Client: Which surface of the target, a bacterial thioesterase domain-containing protein, does this antibody Fv cover?

The target sequence is: MLTDKEKLKLLETHKPPCLDTLKGRATQLNSEKQTVIMEFDAVPEFCHSEAQIVQGGFITGMMDTCMAHLLIALLDFKFNPMSLDINVSFLAPAHPGILVAEAKILRIGKSIAFLSSTLSQGEKLVATSTSTIKLIPRL

The starting binder is: VH: QVQLVQSGAEVKKPGASVKVSCKASGYDSTYYYLHWVRQAPGQGLEWMGRIDPYKGDTKYAPRLQDRVTMTRDTSTSTVYMELSSLRSEDTAVYYCARLHHLRKNYWGQGTTVTVSS VL: DVVMTQSPLSLPVTLGQPASISCKSSQSVLLIVGFIRLNWFQQRPGQSPRRLIYEVSNRDSGVPDRFSGSGSGTDFTLKISRVEAEDVGVYYCMQSFEDPRTFGQGTRLEIK

Folding the sequences together gives this model.
């Protein structure tokens, strides 16, 4: 059985190209609590306006990636998560700098998982989300 | 390496004001709220308010909102808490704290403010 | 405002024995399904407080594994599986769901 530290290493080693685009990394995994924390270095190119506000699509991508990483790690890298939906509530603007996402398993079945996540900048809650995710076995 | 260093002890008379400083080092202070929490002798912790040093936005405890003002100086990474119209029940140790929900918390050493005639 | 109520307020414990501290919030501190803004702090004699637990059950870095948090709804518990001499102090729950942030009254843990 892989430890949480070993799983974090594998997440970094096998990270998808989109994570590099989002400038993200997984920093903590807790298999017992079924949670993951990811950080994202938001750059001005993620902003939609002169006001330097990060575009909601990037916020959504960060949260979606965080939930997917949690599933990949908890299922021992044996499943590809496929998002069926993601519902995001945007609560405050974010600016360039570090954004922090946390994801948690709500329920995990044989083929479907339900997750929730939050995204913050500093202590300010930027967004919350829920997602339904299909689990596709890797052969 | 993260440090929050507060200004020294103060003795004040009723009706005066006190201004306590909190200097942050070892991290980018604009990314973290700074909170102020006080503790009267033999009593528990009371949250006074917090400031977002990035924009200067504040929130104060309703019991104190008419008497407390928090400000920051980003060039020196310092936050200030001013409490006016002091009363004897304001005698307490005043802490600044970085209370992030997912990141490590740090507390200043505390500043004793004594209000006596 | 969310009122946080701790029990007991005084907790004498024999060294090596377990300790349990209860915290009840006057309303939900649930941010979104799966995330609860409930924290535990320790204040040793003569020291500034430090956080032990965040988000109900997550230990901060450097906190011994004899400390654990649990709870749901409005009822939360901090447990120490085997009390050591260094655990003497006052323990506070705190909600960070909304402003004003609020602490419980504190539980004074002493070795009897």
């Amino acid at each position: 059985m892989l430890t949480d530290k070993e799983k974090l290493k594998l997440l970094e080693t096998h990270k998808p190209p989109c994570l590099d685009t989002l400038k993200g990394r997984a920093t903590q995994l807790n298999s017992e609590k079924q949670t993951v924390i990811m950080e994202f270095d938001a750059v001005p190119e993620f902003c939609h306006s002169e006001a330097q506000i990060v575009q909601g699509g990037f916020i959504t991508g960060m949260m979606d990636t965080c939930m997917a990483h949690l599933l990949i790690a908890l299922l021992d890298f044996k499943f590809n998560p496929m998002s069926l939906d993601i519902n995001v509530s945007f609560l405050a603007p974010a600016h360039p700098g570090i954004l922090v996402a946390e994801a948690k398993i709500l329920r995990i079945g044989k083929s479907i998982a339900f997750l929730s996540s939050t995204l913050s900048q500093g202590e300010k809650l930027v967004a919350t989300s829920t997602s339904t995710i299909k689990l596709i076995p890797r052969l | 390496q993260v440090q929050l260093v507060q200004s020294g002890a103060e003795v004040k008379k009723p009706g005066a004001s006190v201004k306590v400083s909190c200097k942050a080092s070892g991290y980018d202070s604009t990314y973290y709220y700074l909170h102020w929490v006080r503790q009267a002798p033999g009593q528990g912790l009371e949250w006074m308010g917090r400031i977002d040093p990035y924009k200067g936005d504040t929130k104060y405890a309703p019991r104190l909102q008419d008497r407390v003002t928090m400000t920051r100086d980003t060039s020196t990474s310092t936050v200030y808490m001013e409490l006016s119209s002091l009363r004897s029940e304001d005698t307490a140790v005043y802490y600044c704290a970085r209370l992030h929900h997912l990141r490590k918390n740090y507390w200043g050493q505390g500043t004793t403010v004594t209000v006596s005639s | 405002d969310v009122v946080m109520t701790q029990s007991p307020l005084s907790l004498p414990v024999t060294l090596g024995q377990p300790a349990s501290i209860s915290c009840k919030s006057s309303q939900s501190v649930l941010l979104i399904v799966g995330f609860i803004r409930l924290n535990w702090f320790q204040q040793r004699p003569g020291q500034s407080p430090r956080r032990l637990i965040y988000e109900v059950s997550n230990r901060d870095s450097g906190v011994p594994d004899r400390f654990s948090g649990s709870g749901s709804g409005t009822d939360f518990t901090l447990k120490i599986s085997r009390v050591e001499a260094e655990d003497v102090g006052v323990y506070y729950c705190m909600q960070s769901f909304e402003d004003p942030r609020t602490f419980g009254q504190g539980t004074r843990l002493e070795i009897k």

Consultant: It covers a face made mostly of strands, along with adjoining loops. Every structure and binding effect here is inferred by computation, not observed. Binder residues carry H: or L: for the heavy or light chain, and target residues have no prefix. Numbering is sequential along each chain, not an antibody scheme. Each candidate is compared with the incumbent, the best design so far.

Client: Is H:R103V likely to harm binding?

Consultant: No, it is predicted to help greatly, and this candidate becomes the incumbent. In CDR-H3, arginine lies against E39 and forms a salt bridge with it. Valine instead rests on V100, while H:H101 gains packing and a backbone hydrogen bond with E123. A few contacts go, including H:Y33 with K124. A compact nonpolar side chain plausibly suits this spot better than a long, flexible ion pair.

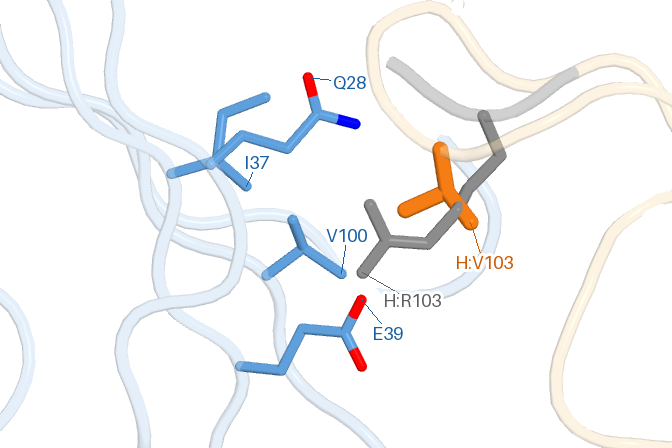
H:R103V is shown with the old side chain gray, the new one orange, and target residues Q28, I37, E39 and V100 blue. These views use one predicted model apiece and draw its polar contacts as dashes; the text counts only contacts that most of the models share.

Client: Could you say whether L:G34Y is favourable for binding?

Consultant: It is predicted to be unfavourable, so the incumbent stays. This CDR-L1 position keeps its backbone hydrogen bond to K104, and tyrosine adds contact with L106. However, L:V33 loses its hold on S116 and T128, and L:F35 leaves A103. The ring may unsettle its neighbours in the loop.

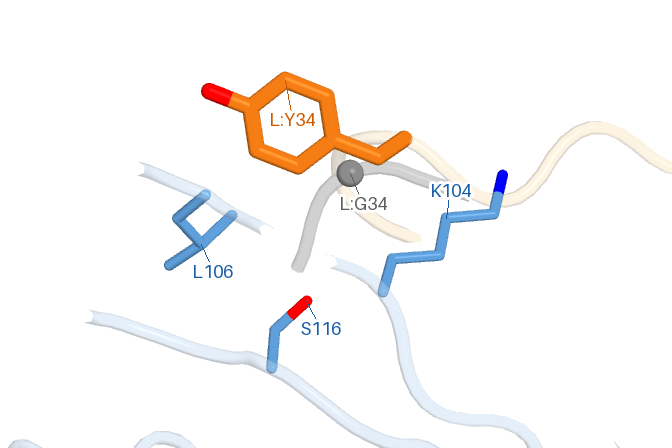
L:G34Y is shown with target residues K104, L106 and S116.

Client: Gain, loss or no change from L:E55L?

Consultant: A large predicted loss. The CDR-L2 glutamate sits near E102, so removing a like charge might seem helpful, yet with leucine the binder has no reliable placement. The contacts do not explain this.

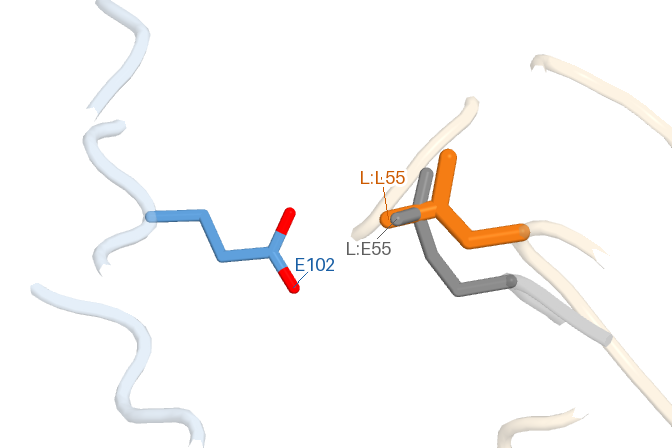
L:E55L is shown with target residue E102.

Client: If we make H:S29I, do we lose predicted affinity?

Consultant: No, we are expected to gain it, and the substitution joins the incumbent. Neither serine nor isoleucine at this CDR-H1 position touches the target consistently. Isoleucine might support the loop from within, but that is conjecture.

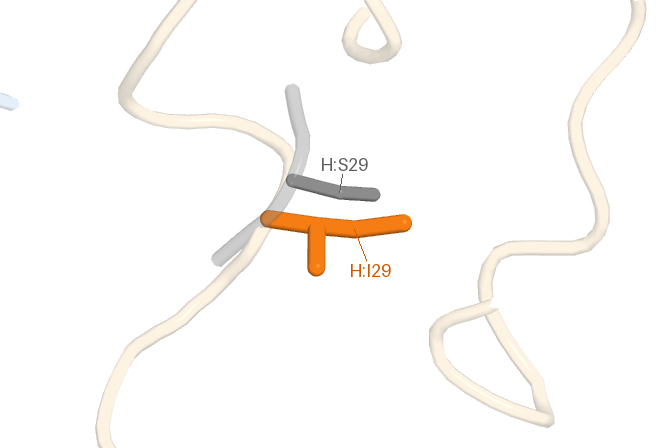
H:S29I is shown with no target residue close enough to draw.

Client: Is L:F35W likely to be harmful?

Consultant: Yes, likely very harmful. The CDR-L1 phenylalanine lies across two strands, covering E102, A103, K104, S116, S117 and T118. Tryptophan reaches the same residues, but H:L102 loses I37, and the hydrogen bonds from L:V33 to S116 and H:H101 to S120 disappear. The larger ring probably fits this patch less closely.

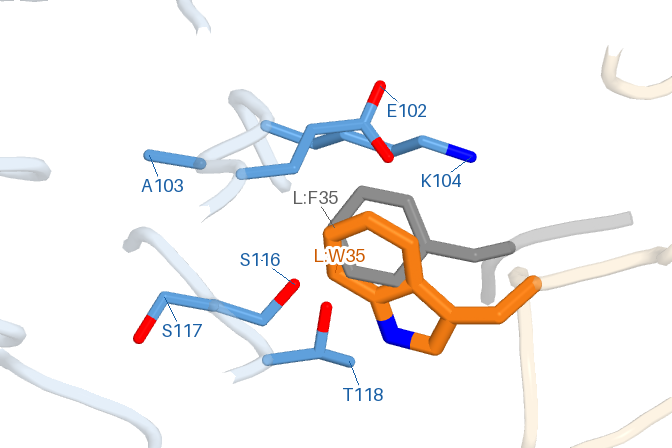
L:F35W is shown with target residues E102 to K104 and S116 to T118.

Client: Is H:D28N a favourable change?

Consultant: It is predicted to be neutral, and it is not carried forward. Neither aspartate nor asparagine makes a lasting target contact from this CDR-H1 site, so the charge seems dispensable. Elsewhere, L:I32 picks up T118 and T128 while the hydrogen bonds to S116 and S120 go. Losing those bonds therefore need not be costly in itself.

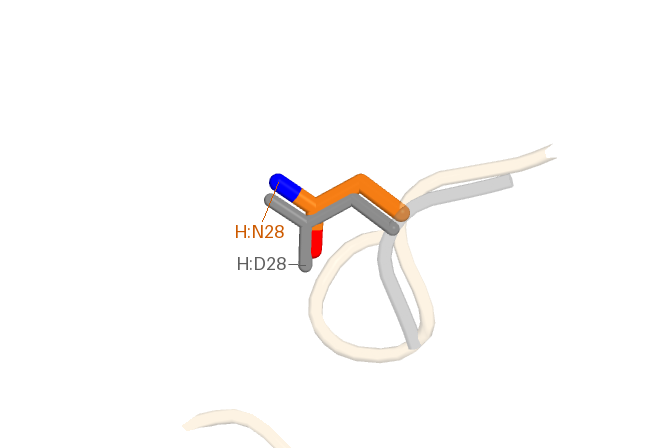
H:D28N is shown with no target residue near enough to include.

Client: Gain, loss or no change from L:F35L?

Consultant: A large computed loss. Phenylalanine's broad contact across the strands gives way to a complex with no dependable arrangement. Leucine is still hydrophobic, which suggests that the flat ring matters as well as its nonpolar character.

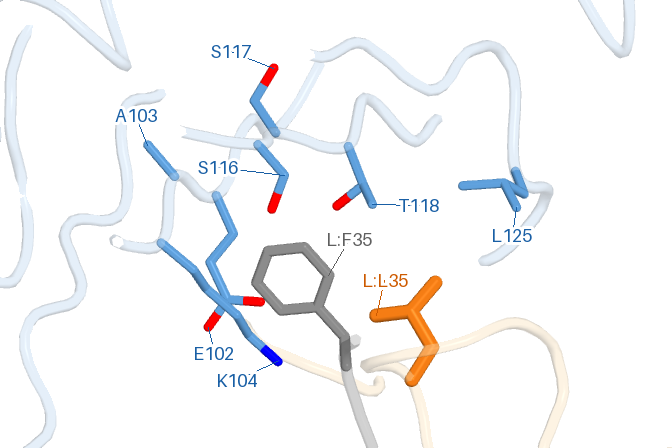
L:F35L is shown with target residues E102 to K104, S116 to T118 and L125.

Client: With L:E55F, is affinity expected to fall?

Consultant: Yes, predicted affinity falls sharply. Phenylalanine removes the negative charge beside E102, but the binder can no longer be placed with confidence. Since leucine does the same, this site may need a polar or acidic side chain despite the apparent repulsion.

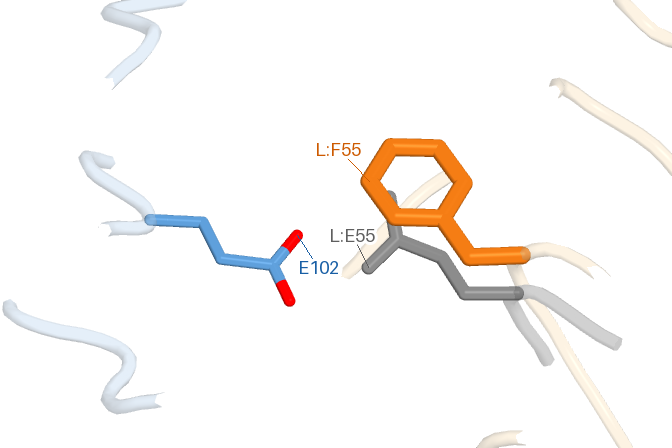
L:E55F is shown with target residue E102.

Client: Are H:H100F and L:F35Q together likely to harm binding?

Consultant: Yes, the predicted harm is large. In CDR-H3, H:H100 touches V100 and E123 and hydrogen bonds to the G122 backbone. Phenylalanine keeps that packing, adds S120, and trades the G122 bond for one from its own backbone to E123. Glutamine in place of L:F35 only grazes E102, K104 and T118. The binder shifts, and H:H101 loses its bonds to S120 and E123. The missing light-chain ring is a reasonable suspect, but this candidate cannot separate the substitutions.

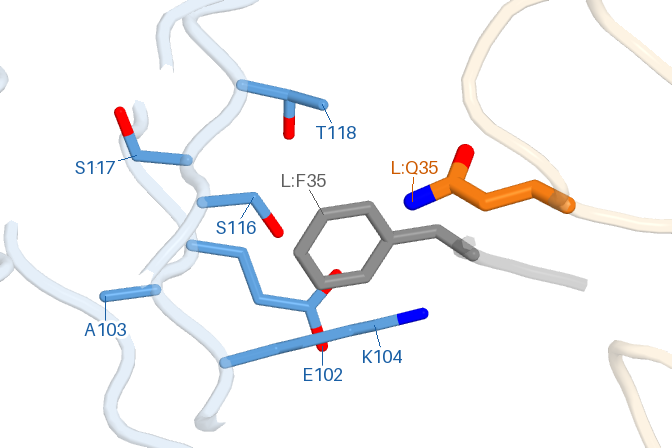
L:F35Q is shown with target residues E102 to K104 and S116 to T118.

Client: Would you call L:G34S favourable?

Consultant: Neither favourable nor harmful, by prediction, so the incumbent keeps glycine. Serine preserves the backbone hydrogen bond to K104. Around it, L:E55 gains a salt bridge to K104 and L:V33 loses its bond to S116, as with tyrosine. Here, though, L:F35 stays on A103, consistent with room for a small side chain but not a bulky one.

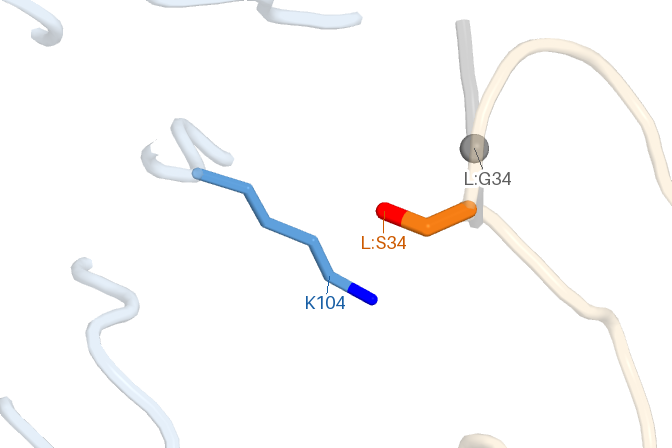
L:G34S is shown with target residue K104.

Client: Gain, loss or no change from L:S57R?

Consultant: A predicted loss. The CDR-L2 serine just brushes K33, whereas arginine presses against it. Meanwhile H:H101 loses S120 and H:L102 loses V100. Extra bulk, with a positive charge beside a lysine, may cost more than the contact returns.

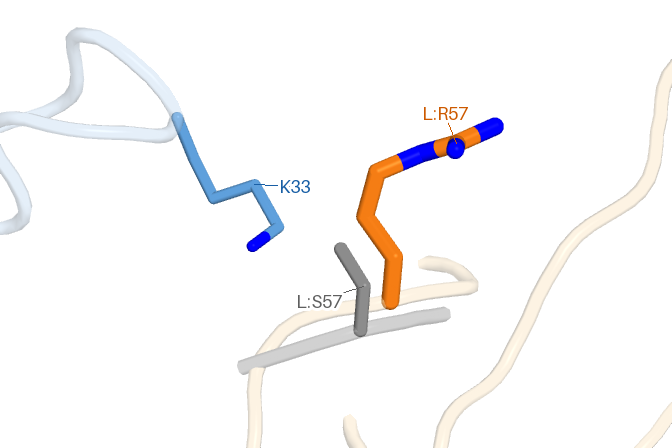
L:S57R is shown with target residue K33.

Client: If we make L:F35T, do we lose modelled affinity?

Consultant: Yes, it is predicted to drop steeply. With threonine replacing the ring that spans the strands, no trustworthy binding arrangement emerges. A short, branched, polar side chain presumably cannot cover that surface.

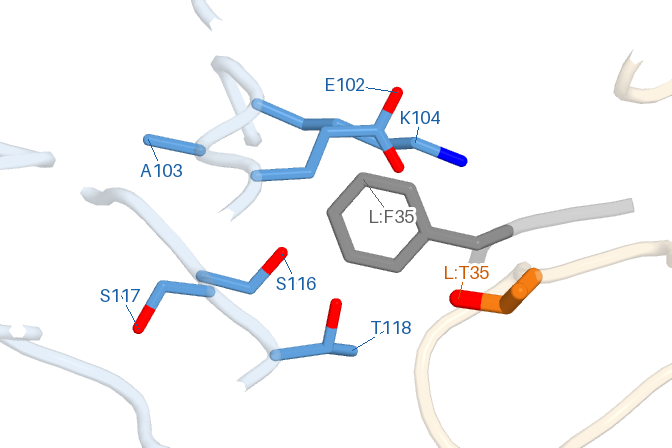
L:F35T is shown with target residues E102 to K104 and S116 to T118.

Client: Is H:L102K likely to hurt binding?

Consultant: Yes, it is expected to hurt badly. In the incumbent, this CDR-H3 leucine nestles against I37, V100 and E102, while with lysine the binder's position becomes uncertain. Lysine could in principle pair with E102, but putting its charge against I37 and V100 is probably too costly.

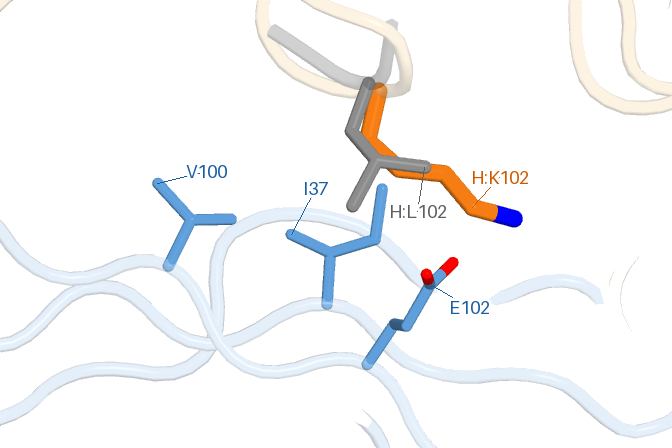
H:L102K is shown with target residues I37, V100 and E102.

Client: Could you say whether H:Y32L favours binding?

Consultant: It is predicted to be strongly unfavourable. The CDR-H1 tyrosine only skims E39 and I98, and leucine skims G122 instead, with the H:H101 bond to S120 lost. Such light contacts do not explain so large an effect. The ring may help brace the heavy-chain loops.

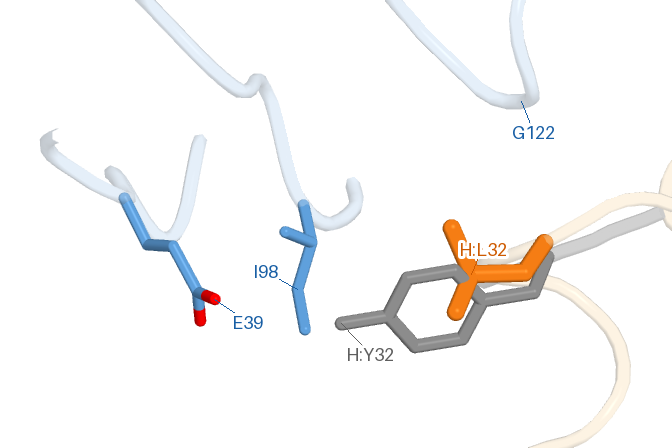
H:Y32L is shown with target residues E39, I98 and G122.

Client: Gain, loss or no change from L:I36T with L:D99E?

Consultant: A predicted gain, and both enter the incumbent. The first lies in CDR-L1 and the second in CDR-L3, and neither has a persistent target contact before or after. One makes a side chain smaller and more polar, and the other lengthens an acid. The benefit may come through loop shape, and neither can be credited alone.

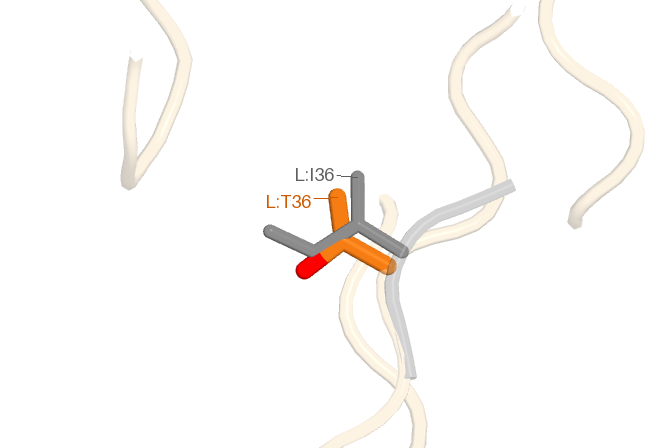
L:I36T is shown with no target residue within drawing range.

Client: Does L:R101K cost us predicted affinity?

Consultant: No, computed affinity is about the same, and the incumbent keeps arginine. That CDR-L3 arginine forms a salt bridge with E123, which lysine scarcely reaches. The bridge appears dispensable, at least while a positive charge remains nearby.

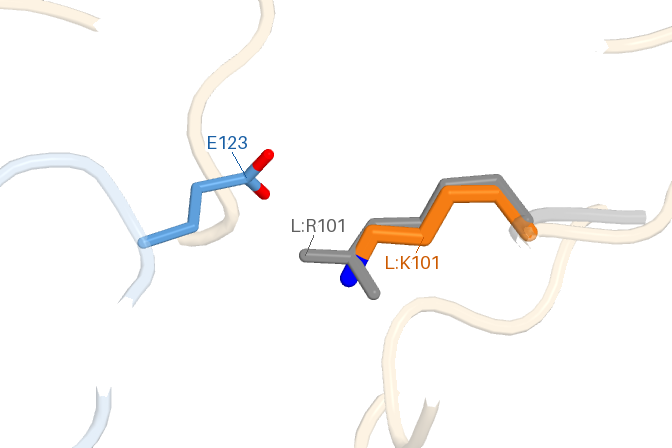
L:R101K is shown with target residue E123.

Client: Is L:S57W likely to be harmful?

Consultant: Yes, the prediction is much worse. Serine in the current incumbent already sits against K33, and tryptophan contacts the same residue. Elsewhere, L:I32 gains T118 and T128, but L:V33 loses T128 and L:R37 loses its salt bridge with E102. Taken with the arginine result, this suggests that bulk is unwelcome here even without a charge.

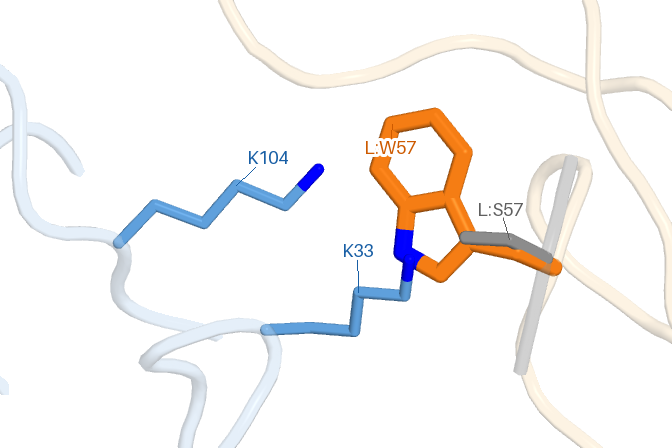
L:S57W is shown with target residues K33 and K104.

Client: Which design comes out best overall?

Consultant: The incumbent carrying H:R103V, H:S29I, L:I36T and L:D99E. It is predicted to bind far better than the start, and its interface is modelled with confidence.

Its sequence is: VH: QVQLVQSGAEVKKPGASVKVSCKASGYDITYYYLHWVRQAPGQGLEWMGRIDPYKGDTKYAPRLQDRVTMTRDTSTSTVYMELSSLRSEDTAVYYCARLHHLVKNYWGQGTTVTVSS VL: DVVMTQSPLSLPVTLGQPASISCKSSQSVLLIVGFTRLNWFQQRPGQSPRRLIYEVSNRDSGVPDRFSGSGSGTDFTLKISRVEAEDVGVYYCMQSFEEPRTFGQGTRLEIK

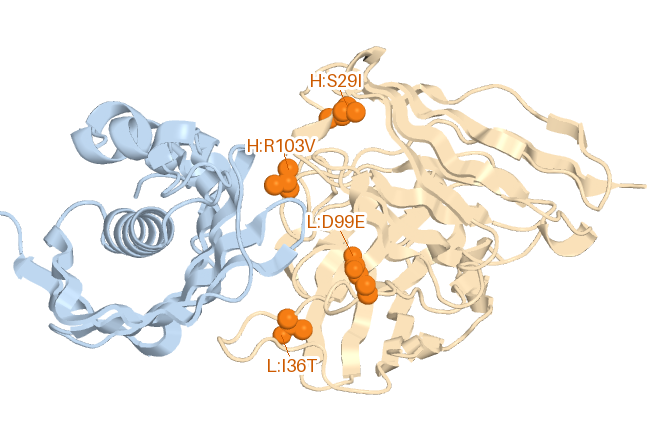
The whole final complex is shown with the target pale blue, the binder pale orange, and side chains that differ from the start as orange spheres.

Client: What does this target want from a binder?

Consultant: The predictions favour closely fitted nonpolar side chains on the strands. That means phenylalanine at L:35 across E102 to K104 and S116 to T118, leucine at H:102 against I37 and E102, and valine at H:103 on V100. Backbone hydrogen bonds from L:V33 and L:G34 meet S116 and K104, and L:R37 pairs with E102. At the target's G122 and E123 loop, H:H35, H:H100 and H:H101 supply hydrogen bonds, with either arginine or lysine acceptable at L:101.

They also favour small residues at L:34 and L:57, and keeping L:E55 and H:Y32 although their contacts look unpromising. Away from direct contact, they prefer H:I29 and the pairing of L:T36 with L:E99. They argue against resizing or removing the L:F35 ring, positive charge at H:102 or H:103, hydrophobic replacements for L:E55, and bulk beside K33.